The antibody Fv in this study covers a largely helical face of a site-specific integrase from Alicyclobacillus, whose sequence here may represent a single domain. Several arginines line this surface, interspersed with nonpolar side chains. All structures and binding outcomes below come from computational prediction, not from experiment.

Target sequence: MRLSVASDRFLTVRAQEGYSPYTIRAYRLQHTMLIRDLGDVDIDTVTLDQLREHLNHHMNLKPASLGHKVRAIKSLFKWLVEEEYLLRNPTLKLNRS

Starting Fv: VH: EVKLHQSGAELVNPGASVKISCKAPGYEERGLWTEWVKQRPGHGLEWIGEIYMTNGLTNYNEKFKDKATFTADTSSNTAYMQLSSLTSDDSAVYYCAKASMRYWGQGTTVTVSS VL: DIELTQSPSSMYASLGERVTITCKASQDVESIHNWFQQKPGKSPKTLIYHDKQLKDGVPSRFSGSGSGQDYSLIISSLEFEDMGIYYCLQWSVFGITFGGGTKLELK

Folding the sequences together gives this model.
Amino acid sequence: MRLSVASDRFLTVRAQEGYSPYTIRAYRLQHTMLIRDLGDVDIDTVTLDQLREHLNHHMNLKPASLGHKVRAIKSLFKWLVEEEYLLRNPTLKLNRS
Amino acid sequence: EVKLHQSGAELVNPGASVKISCKAPGYEERGLWTEWVKQRPGHGLEWIGEIYMTNGLTNYNEKFKDKATFTADTSSNTAYMQLSSLTSDDSAVYYCAKASMRYWGQGTTVTVSS
Amino acid sequence: DIELTQSPSSMYASLGERVTITCKASQDVESIHNWFQQKPGKSPKTLIYHDKQLKDGVPSRFSGSGSGQDYSLIISSLEFEDMGIYYCLQWSVFGITFGGGTKLELK
Repeated sequence: MRLSVASDRFLTVRAQEGYSPYTIRAYRLQHTMLIRDLGDVDIDTVTLDQLREHLNHHMNLKPASLGHKVRAIKSLFKWLVEEEYLLRNPTLKLNRS
Repeated sequence: EVKLHQSGAELVNPGASVKISCKAPGYEERGLWTEWVKQRPGHGLEWIGEIYMTNGLTNYNEKFKDKATFTADTSSNTAYMQLSSLTSDDSAVYYCAKASMRYWGQGTTVTVSS
Repeated sequence: DIELTQSPSSMYASLGERVTITCKASQDVESIHNWFQQKPGKSPKTLIYHDKQLKDGVPSRFSGSGSGQDYSLIISSLEFEDMGIYYCLQWSVFGITFGGGTKLELK
């Protein structure tokens, strides 16, 4: 499953759960930035090191903005594991700082 | 290349409404968001808003919130934009786009008669 | 709203010339940038998406650059087929906005 497909499925579920339009748009933007940096790779190839490198390119962000970025990424991968699309969650040790 | 298909040109009277369609081809989704864009002659591009195809969630540019209404038919993978209370300022080419504006429709010309 | 100031509004350039078109965002917000070309009577054609990604089928003489609020489209060696109007786009949590366009004409 490509990251782009995974993000779309996740956003569909969150929208059906009644998440606000703003939240869905914010998640979509953050997932698209991840895809921009990593490529539209298969979800099972994503590593913690790649996620840390993605965050390192954005360390000039305000703490709240960096926090939003981390939460958007963690929410996607947690959901992928819960839905059994992914066996291992690469975000467990991903830090906001 | 993925091409979006829009409904044909419209010639309409002032005060009327028009509904423009935008259909993605038979591929699985290249994105669940459909964007709508306005271009008047001699003007640039203006974002009207977007619709999330799966549940109809909308986000409108404030400038167009009283002008445009988006709907979607997920079974046919078709998005719709209705423009209401048409004036000469609404005479434009209207585009749909998907996948972060990577794929565009051919445009729908709306002409509001004087 | 995020305004995009695109420069120049129009220009003439010669075949083989390096062309640079610039786009400046009104605020320093996290965003994604695209570049489009539009020919008369045609829909916009995406050249660059996700800041620097060249769309399939677009010649490699096109490239995107920039960071923060300042972004550029570069044509390394202008070809006759490159005439048209060029637009930048930003996508942020505040929505989508376009630059005012740059009309590129050959001498």

Binder residues are labelled HC (heavy chain) or LC (light chain) and numbered sequentially along each chain; residues without a label belong to the target.

At the outset, HC Glu35 and HC Glu50 form salt bridges with Arg28, while HC Trp33 and LC Trp91 pack against it. HC Tyr52 and HC Leu57 cover Leu11, Thr12, Pro21 and Ile24. LC Ile32 rests on Leu29, Thr32 and Met33, LC Glu30 pairs with Lys69, and LC Asp51 with Arg36. Each step makes one or more replacements in the baseline, the best design so far, which is initially this Fv.

As a variant of the baseline, LC E30A is predicted to be a much weaker binder. The glutamate hydrogen-bonds to Gln30, bridges to Lys69 and packs against Met33 and Leu61. Alanine keeps none of this and only grazes Arg2 in a shifted pose, with packing on Leu11, Tyr22 and Thr32 lost as well. The glutamate appears to help hold the Fv in place, and it stays.

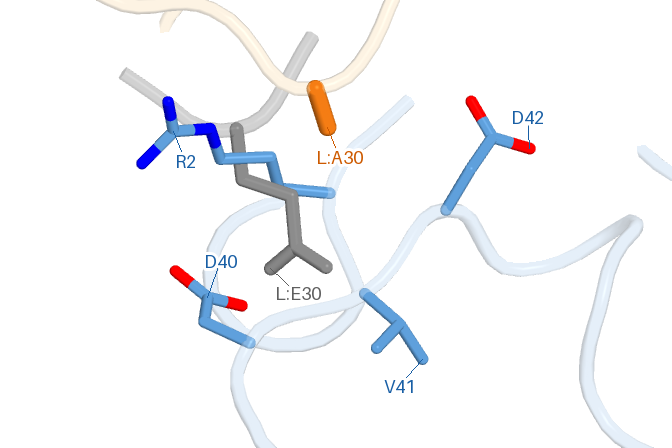
LC E30A near target Arg2, Asp40, Val41 and Asp42, with the old binder overlaid on the new pose, the old side chain in gray, the new one in orange and target residues in blue. Dashes in these pictures mark polar contacts in a single prediction; the text counts only contacts that most of the models share.

Consider HC N59D/LC S92V. Predicted affinity is neither raised nor lowered. HC Asn59 only brushes Arg25, whereas aspartate forms a salt bridge with it and packs on Pro21. LC position 92 remains at the fringe of Arg25 and Leu29. Elsewhere, the LC Ser31 backbone gains a hydrogen bond to Arg36, and LC Trp91 loses Leu29. A new salt bridge does not guarantee a net gain, and the pair is set aside.

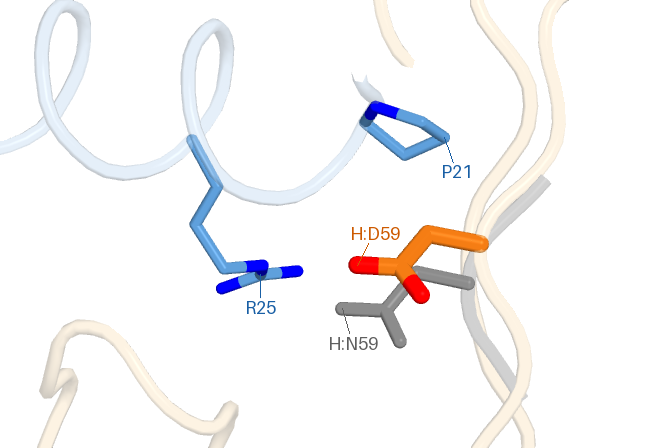
HC N59D with target Pro21 and Arg25.

Carrying LC G95P, the binder is impaired in predicted binding. Neither residue makes a lasting contact with the target, yet the pose changes. Proline restricts the backbone far more than glycine does, so it may reshape CDR-L3, which also presents LC Trp91 and LC Val93 to the target. The glycine is retained.

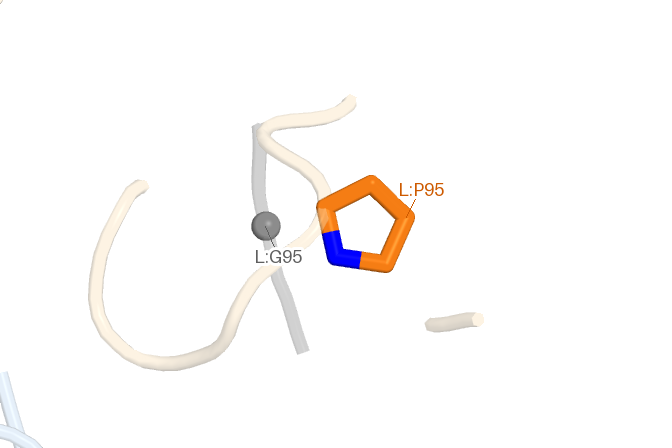
LC G95P, with the old binder overlaid on the new pose and no target residue close enough to draw.

Next, HC L32H is examined. Modelled binding is essentially unaffected. Histidine packs on Asp8 as leucine does, although HC Tyr52 loses its contact with Leu11. This position seems to accept a more polar side chain without benefiting from it, so the baseline stands.

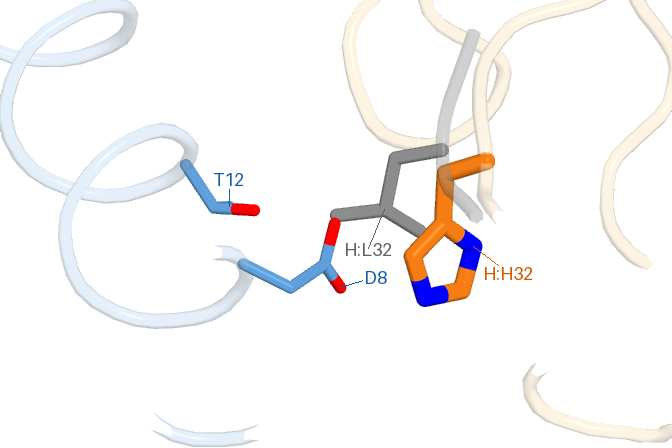
HC L32H with target Asp8 and Thr12.

The model says LC W91Q/LC S92V greatly weakens the interface. Tryptophan spreads over Arg28, Leu29 and Thr32, whereas glutamine merely skims Arg25, and the valine makes no stable contact. The pose shifts: HC Trp33 leaves Ile24 and Arg28 for Pro21 and Arg25, and HC Glu35 picks up Arg25. Since LC S92V was tolerated in an earlier pair, the missing aromatic ring is the likelier cause, though it is not tested alone. Neither replacement is kept.

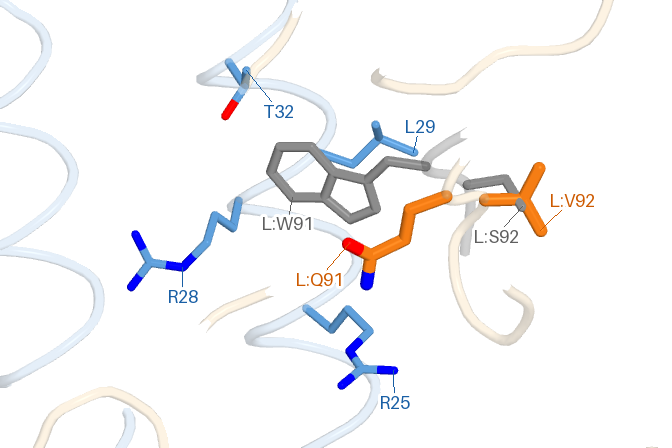
LC W91Q/LC S92V with target Arg25, Arg28, Leu29 and Thr32.

The bottom line on HC W33D is that predicted binding stays about the same. Aspartate gives up the tryptophan's packing on Ile24 but still touches Arg28 and adds a salt bridge to it. HC Tyr52 takes over Ile24 from HC Leu57 while losing hydrogen bonds to Thr12 and the Asp8 backbone. The charge pair plausibly offsets these losses, and the baseline keeps its tryptophan.

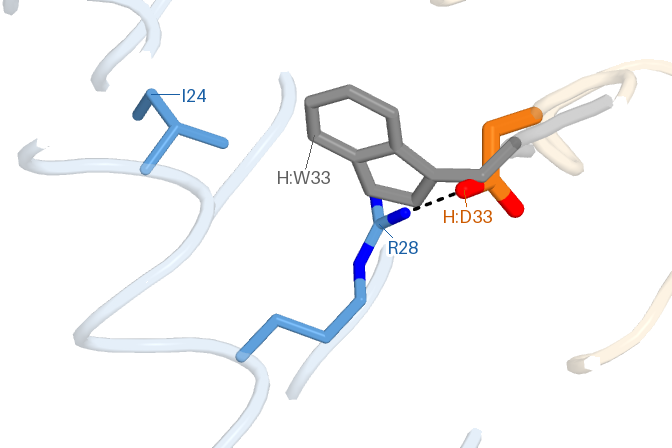
HC W33D with target Ile24 and Arg28.

As a variant of the baseline, HC T54L is expected to be an equally effective binder. Threonine and leucine both make only glancing contact with Thr12. The larger nonpolar side chain finds no additional surface to cover and is not adopted.

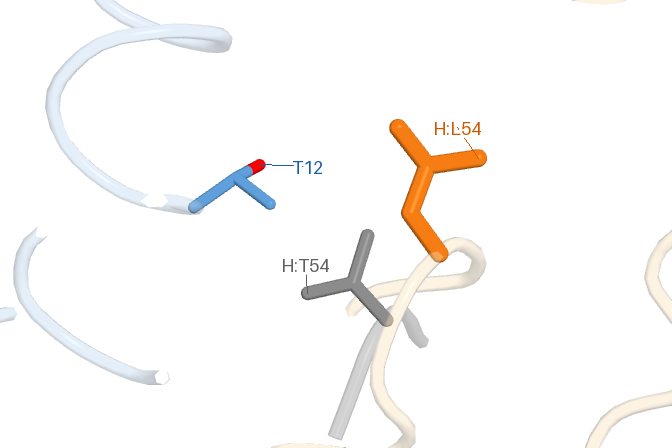
HC T54L with target Thr12.

Now consider HC L57F. Computed affinity hardly moves relative to the baseline. Phenylalanine preserves the leucine's packing on Pro21 and Ile24 and extends to Ala15. This nonpolar patch accommodates either side chain, but the wider contact brings no clear advantage, so leucine remains.

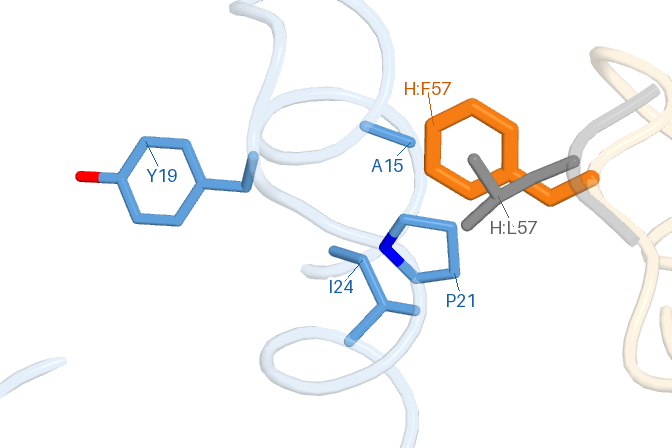
HC L57F with target Ala15, Tyr19, Pro21 and Ile24.

With LC E30M, the binder is impaired in modelled binding. Methionine still packs on Met33 and Leu61 and also lies against Gln30 and Ser65, but the glutamate's hydrogen bond and its salt bridge to Lys69 disappear. The penalty is smaller than for alanine, suggesting that both the length of the side chain and its charged tip contribute. The replacement is dropped.

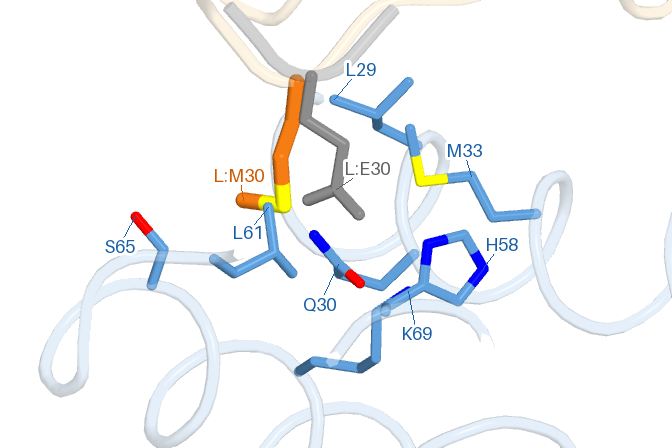
LC E30M with target Gln30, Met33, Leu61, Ser65 and Lys69.

Here HC E50Y is examined. Predicted binding is sharply diminished. The salt bridge to Arg28 gives way to packing on Pro21 and Arg25 and a hydrogen bond to the Pro21 backbone, while HC Leu32 loses Asp8. These new contacts apparently cannot make up for a carboxylate beside Arg28, so the glutamate stays.

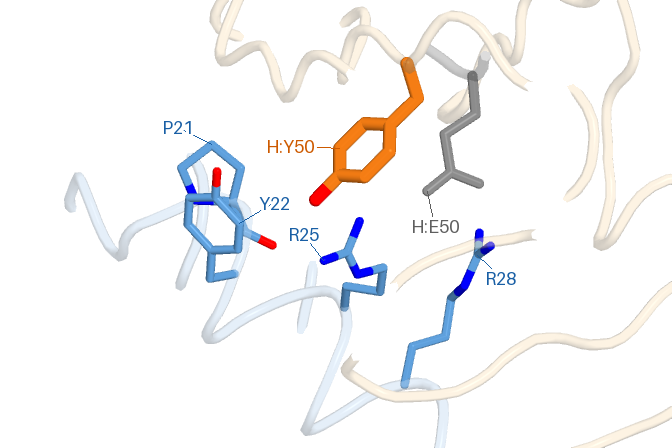
HC E50Y with target Pro21, Tyr22, Arg25 and Arg28.

According to the model, HC G31Y/LC S92T strengthens the interface. HC position 31 has no persistent target contact before or after, and LC Thr92 just brushes Leu29, where serine brushed Arg25 too. Nearby, HC Glu29 gains a salt bridge to Arg9. The LC Ser31 backbone also bonds to Arg36 and LC Trp91 loses Leu29, but both shifts occurred with HC N59D/LC S92V without benefit. The effect may be indirect, through loop shape, and cannot be assigned to either replacement. Both enter the new baseline.

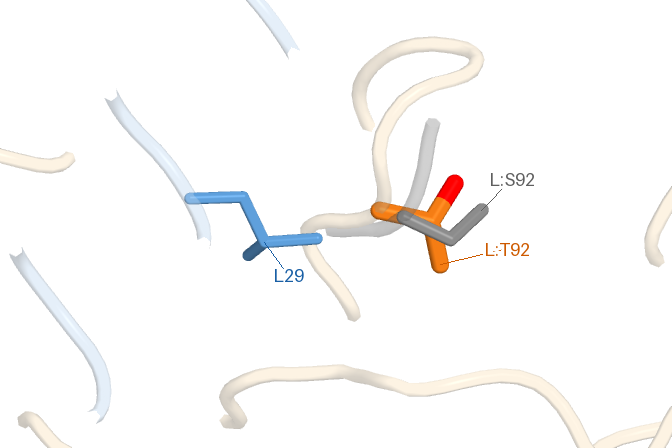
LC S92T with target Leu29.

For HC S100D, the bottom line is improved binding in the prediction. Serine in CDR-H3 scarcely reaches Thr32, whereas aspartate forms a salt bridge with Arg28, joining HC Glu35 and HC Glu50. An arginine can donate hydrogen bonds in several directions, which may explain why another carboxylate helps even as HC Asn59 loses its packing on Arg25. This design becomes the baseline.

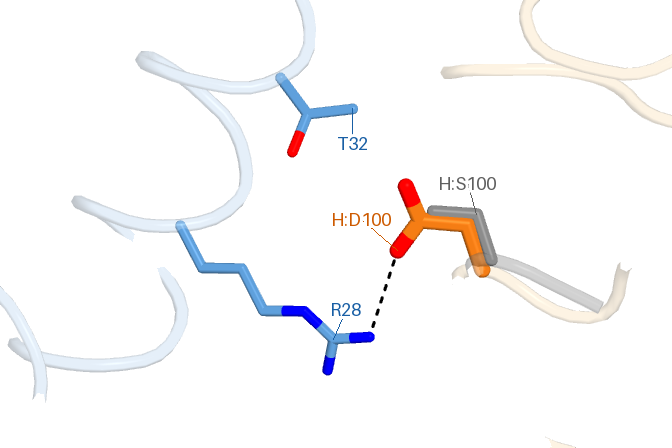
HC S100D with target Arg28 and Thr32.

As a variant of that baseline, HC D100Y/LC E30Q is predicted to bind far more weakly. Tyrosine packs on Arg28 but cannot form the aspartate's salt bridge. Glutamine preserves the contacts with Gln30, Met33 and Leu61, yet offers Lys69 only a neutral hydrogen bond. HC packing on Asp8, Leu11 and Thr12 also falls away. Removing negative charge at both sites probably drives the decline, though their shares cannot be separated. Both acidic residues are retained.

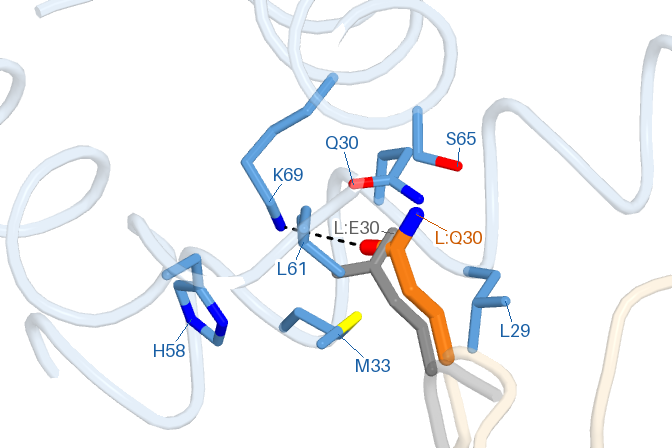
LC E30Q with target Gln30, Met33, Leu61 and Lys69.

Consider HC L32T. Predicted affinity is about level with the baseline. By now the leucine only grazes Thr12, and threonine only grazes Asp8. Together with the histidine result, this suggests that the position contributes little, and it is left as leucine.

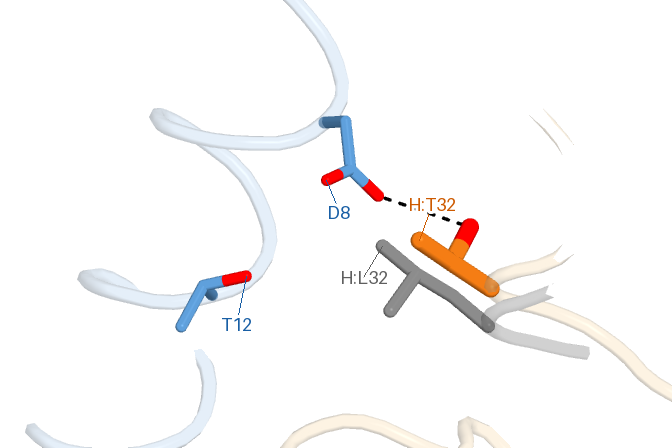
HC L32T with target Asp8 and Thr12.

Carrying LC S31D, the binder is essentially unchanged in computed binding. Both residues hydrogen-bond to Arg36 through the backbone, which a new side chain need not disturb. The added carboxylate forms no salt bridge, so an acid near an arginine is not sufficient by itself. Serine stays.

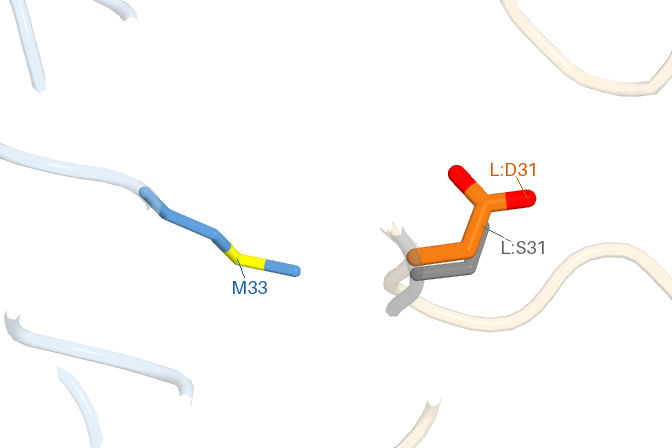
LC S31D with target Met33.

When LC I32S is examined, modelled binding is greatly diminished. Isoleucine packs on Leu29, Thr32 and Met33, while serine hardly reaches Leu29, and HC Tyr52 loses Leu11 as well. A small polar residue presumably leaves this mostly nonpolar patch poorly covered. The isoleucine is kept.

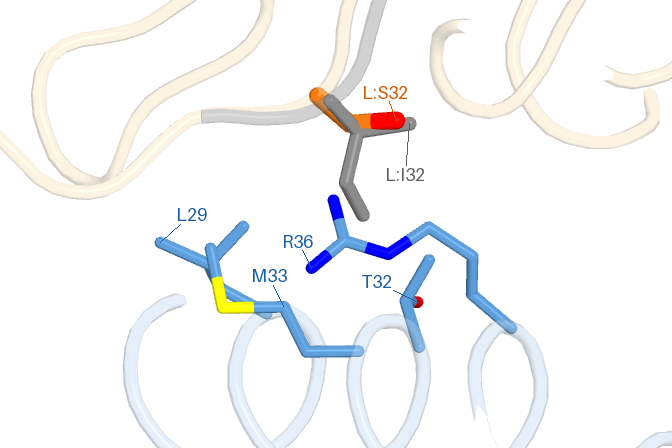
LC I32S with target Leu29, Thr32, Met33 and Arg36.

The model says LC F94D strengthens the interface. Phenylalanine only skims Arg25, and aspartate makes no lasting target contact, so direct interactions do not explain the gain. Around it, HC Asn59 and LC Val93 now pack on Arg25, and LC Ile32 trades Leu29 for Arg36. Removing the bulky ring may let these neighbours settle, or the negative charge may suit the basic surface from a distance. The replacement is carried forward.

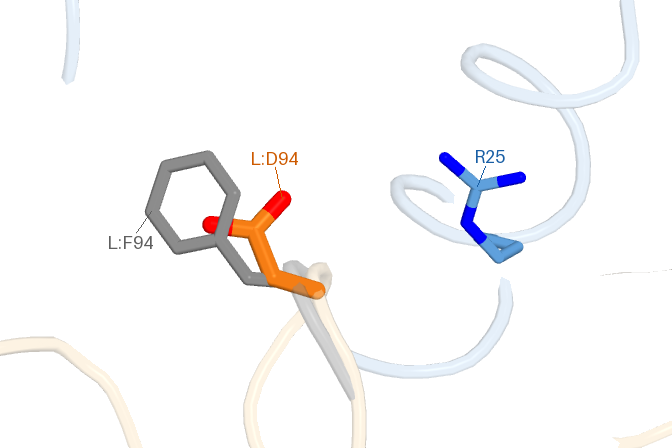
LC F94D with target Arg25.

The best design overall combines HC G31Y/HC S100D/LC S92T/LC F94D. It is predicted to bind far better than the starting Fv, and its interface is modelled with confidence.

Final Fv: VH: EVKLHQSGAELVNPGASVKISCKAPGYEERYLWTEWVKQRPGHGLEWIGEIYMTNGLTNYNEKFKDKATFTADTSSNTAYMQLSSLTSDDSAVYYCAKADMRYWGQGTTVTVSS VL: DIELTQSPSSMYASLGERVTITCKASQDVESIHNWFQQKPGKSPKTLIYHDKQLKDGVPSRFSGSGSGQDYSLIISSLEFEDMGIYYCLQWTVDGITFGGGTKLELK

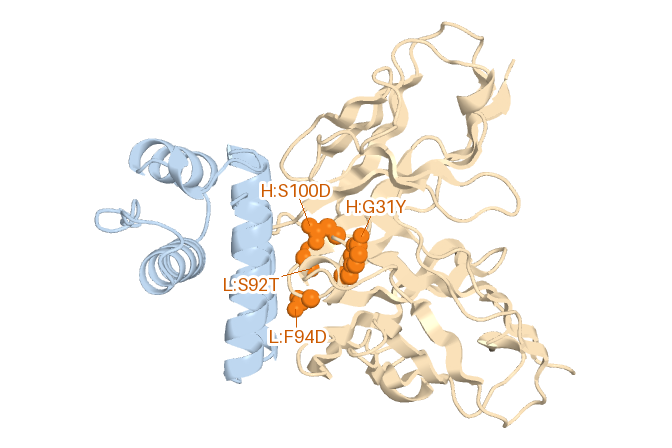
The whole final complex, with the target in pale blue, the binder in pale orange and side chains that differ from the start as orange spheres.

For this target, the predictions favor well-placed acidic side chains supported by close packing. Arg28 is the focus, met by HC Glu35, HC Glu50 and HC Asp100 and flanked by HC Trp33 and LC Trp91. LC position 30 suits glutamate, which spans Met33 and Leu61 while engaging Gln30 and Lys69. LC position 32 suits a substantial nonpolar residue such as isoleucine against Thr32 and Met33. LC Asp51 at Arg36, HC Tyr52 at Thr12 and LC Val93 along Tyr22, Arg25 and Ala26 round out the interface, though none is varied here. Aspartate is also preferred to phenylalanine at LC position 94, and HC Tyr31 and LC Thr92 are favored as a pair.

HC positions 32, 54 and 57 and LC position 31 tolerate the alternatives tried, as does HC position 33 with aspartate, but without predicted gain. The changes to avoid are removing the acids that face Arg28 and Lys69, shrinking LC Ile32, placing proline at LC position 95 and, most likely, giving up the ring of LC Trp91.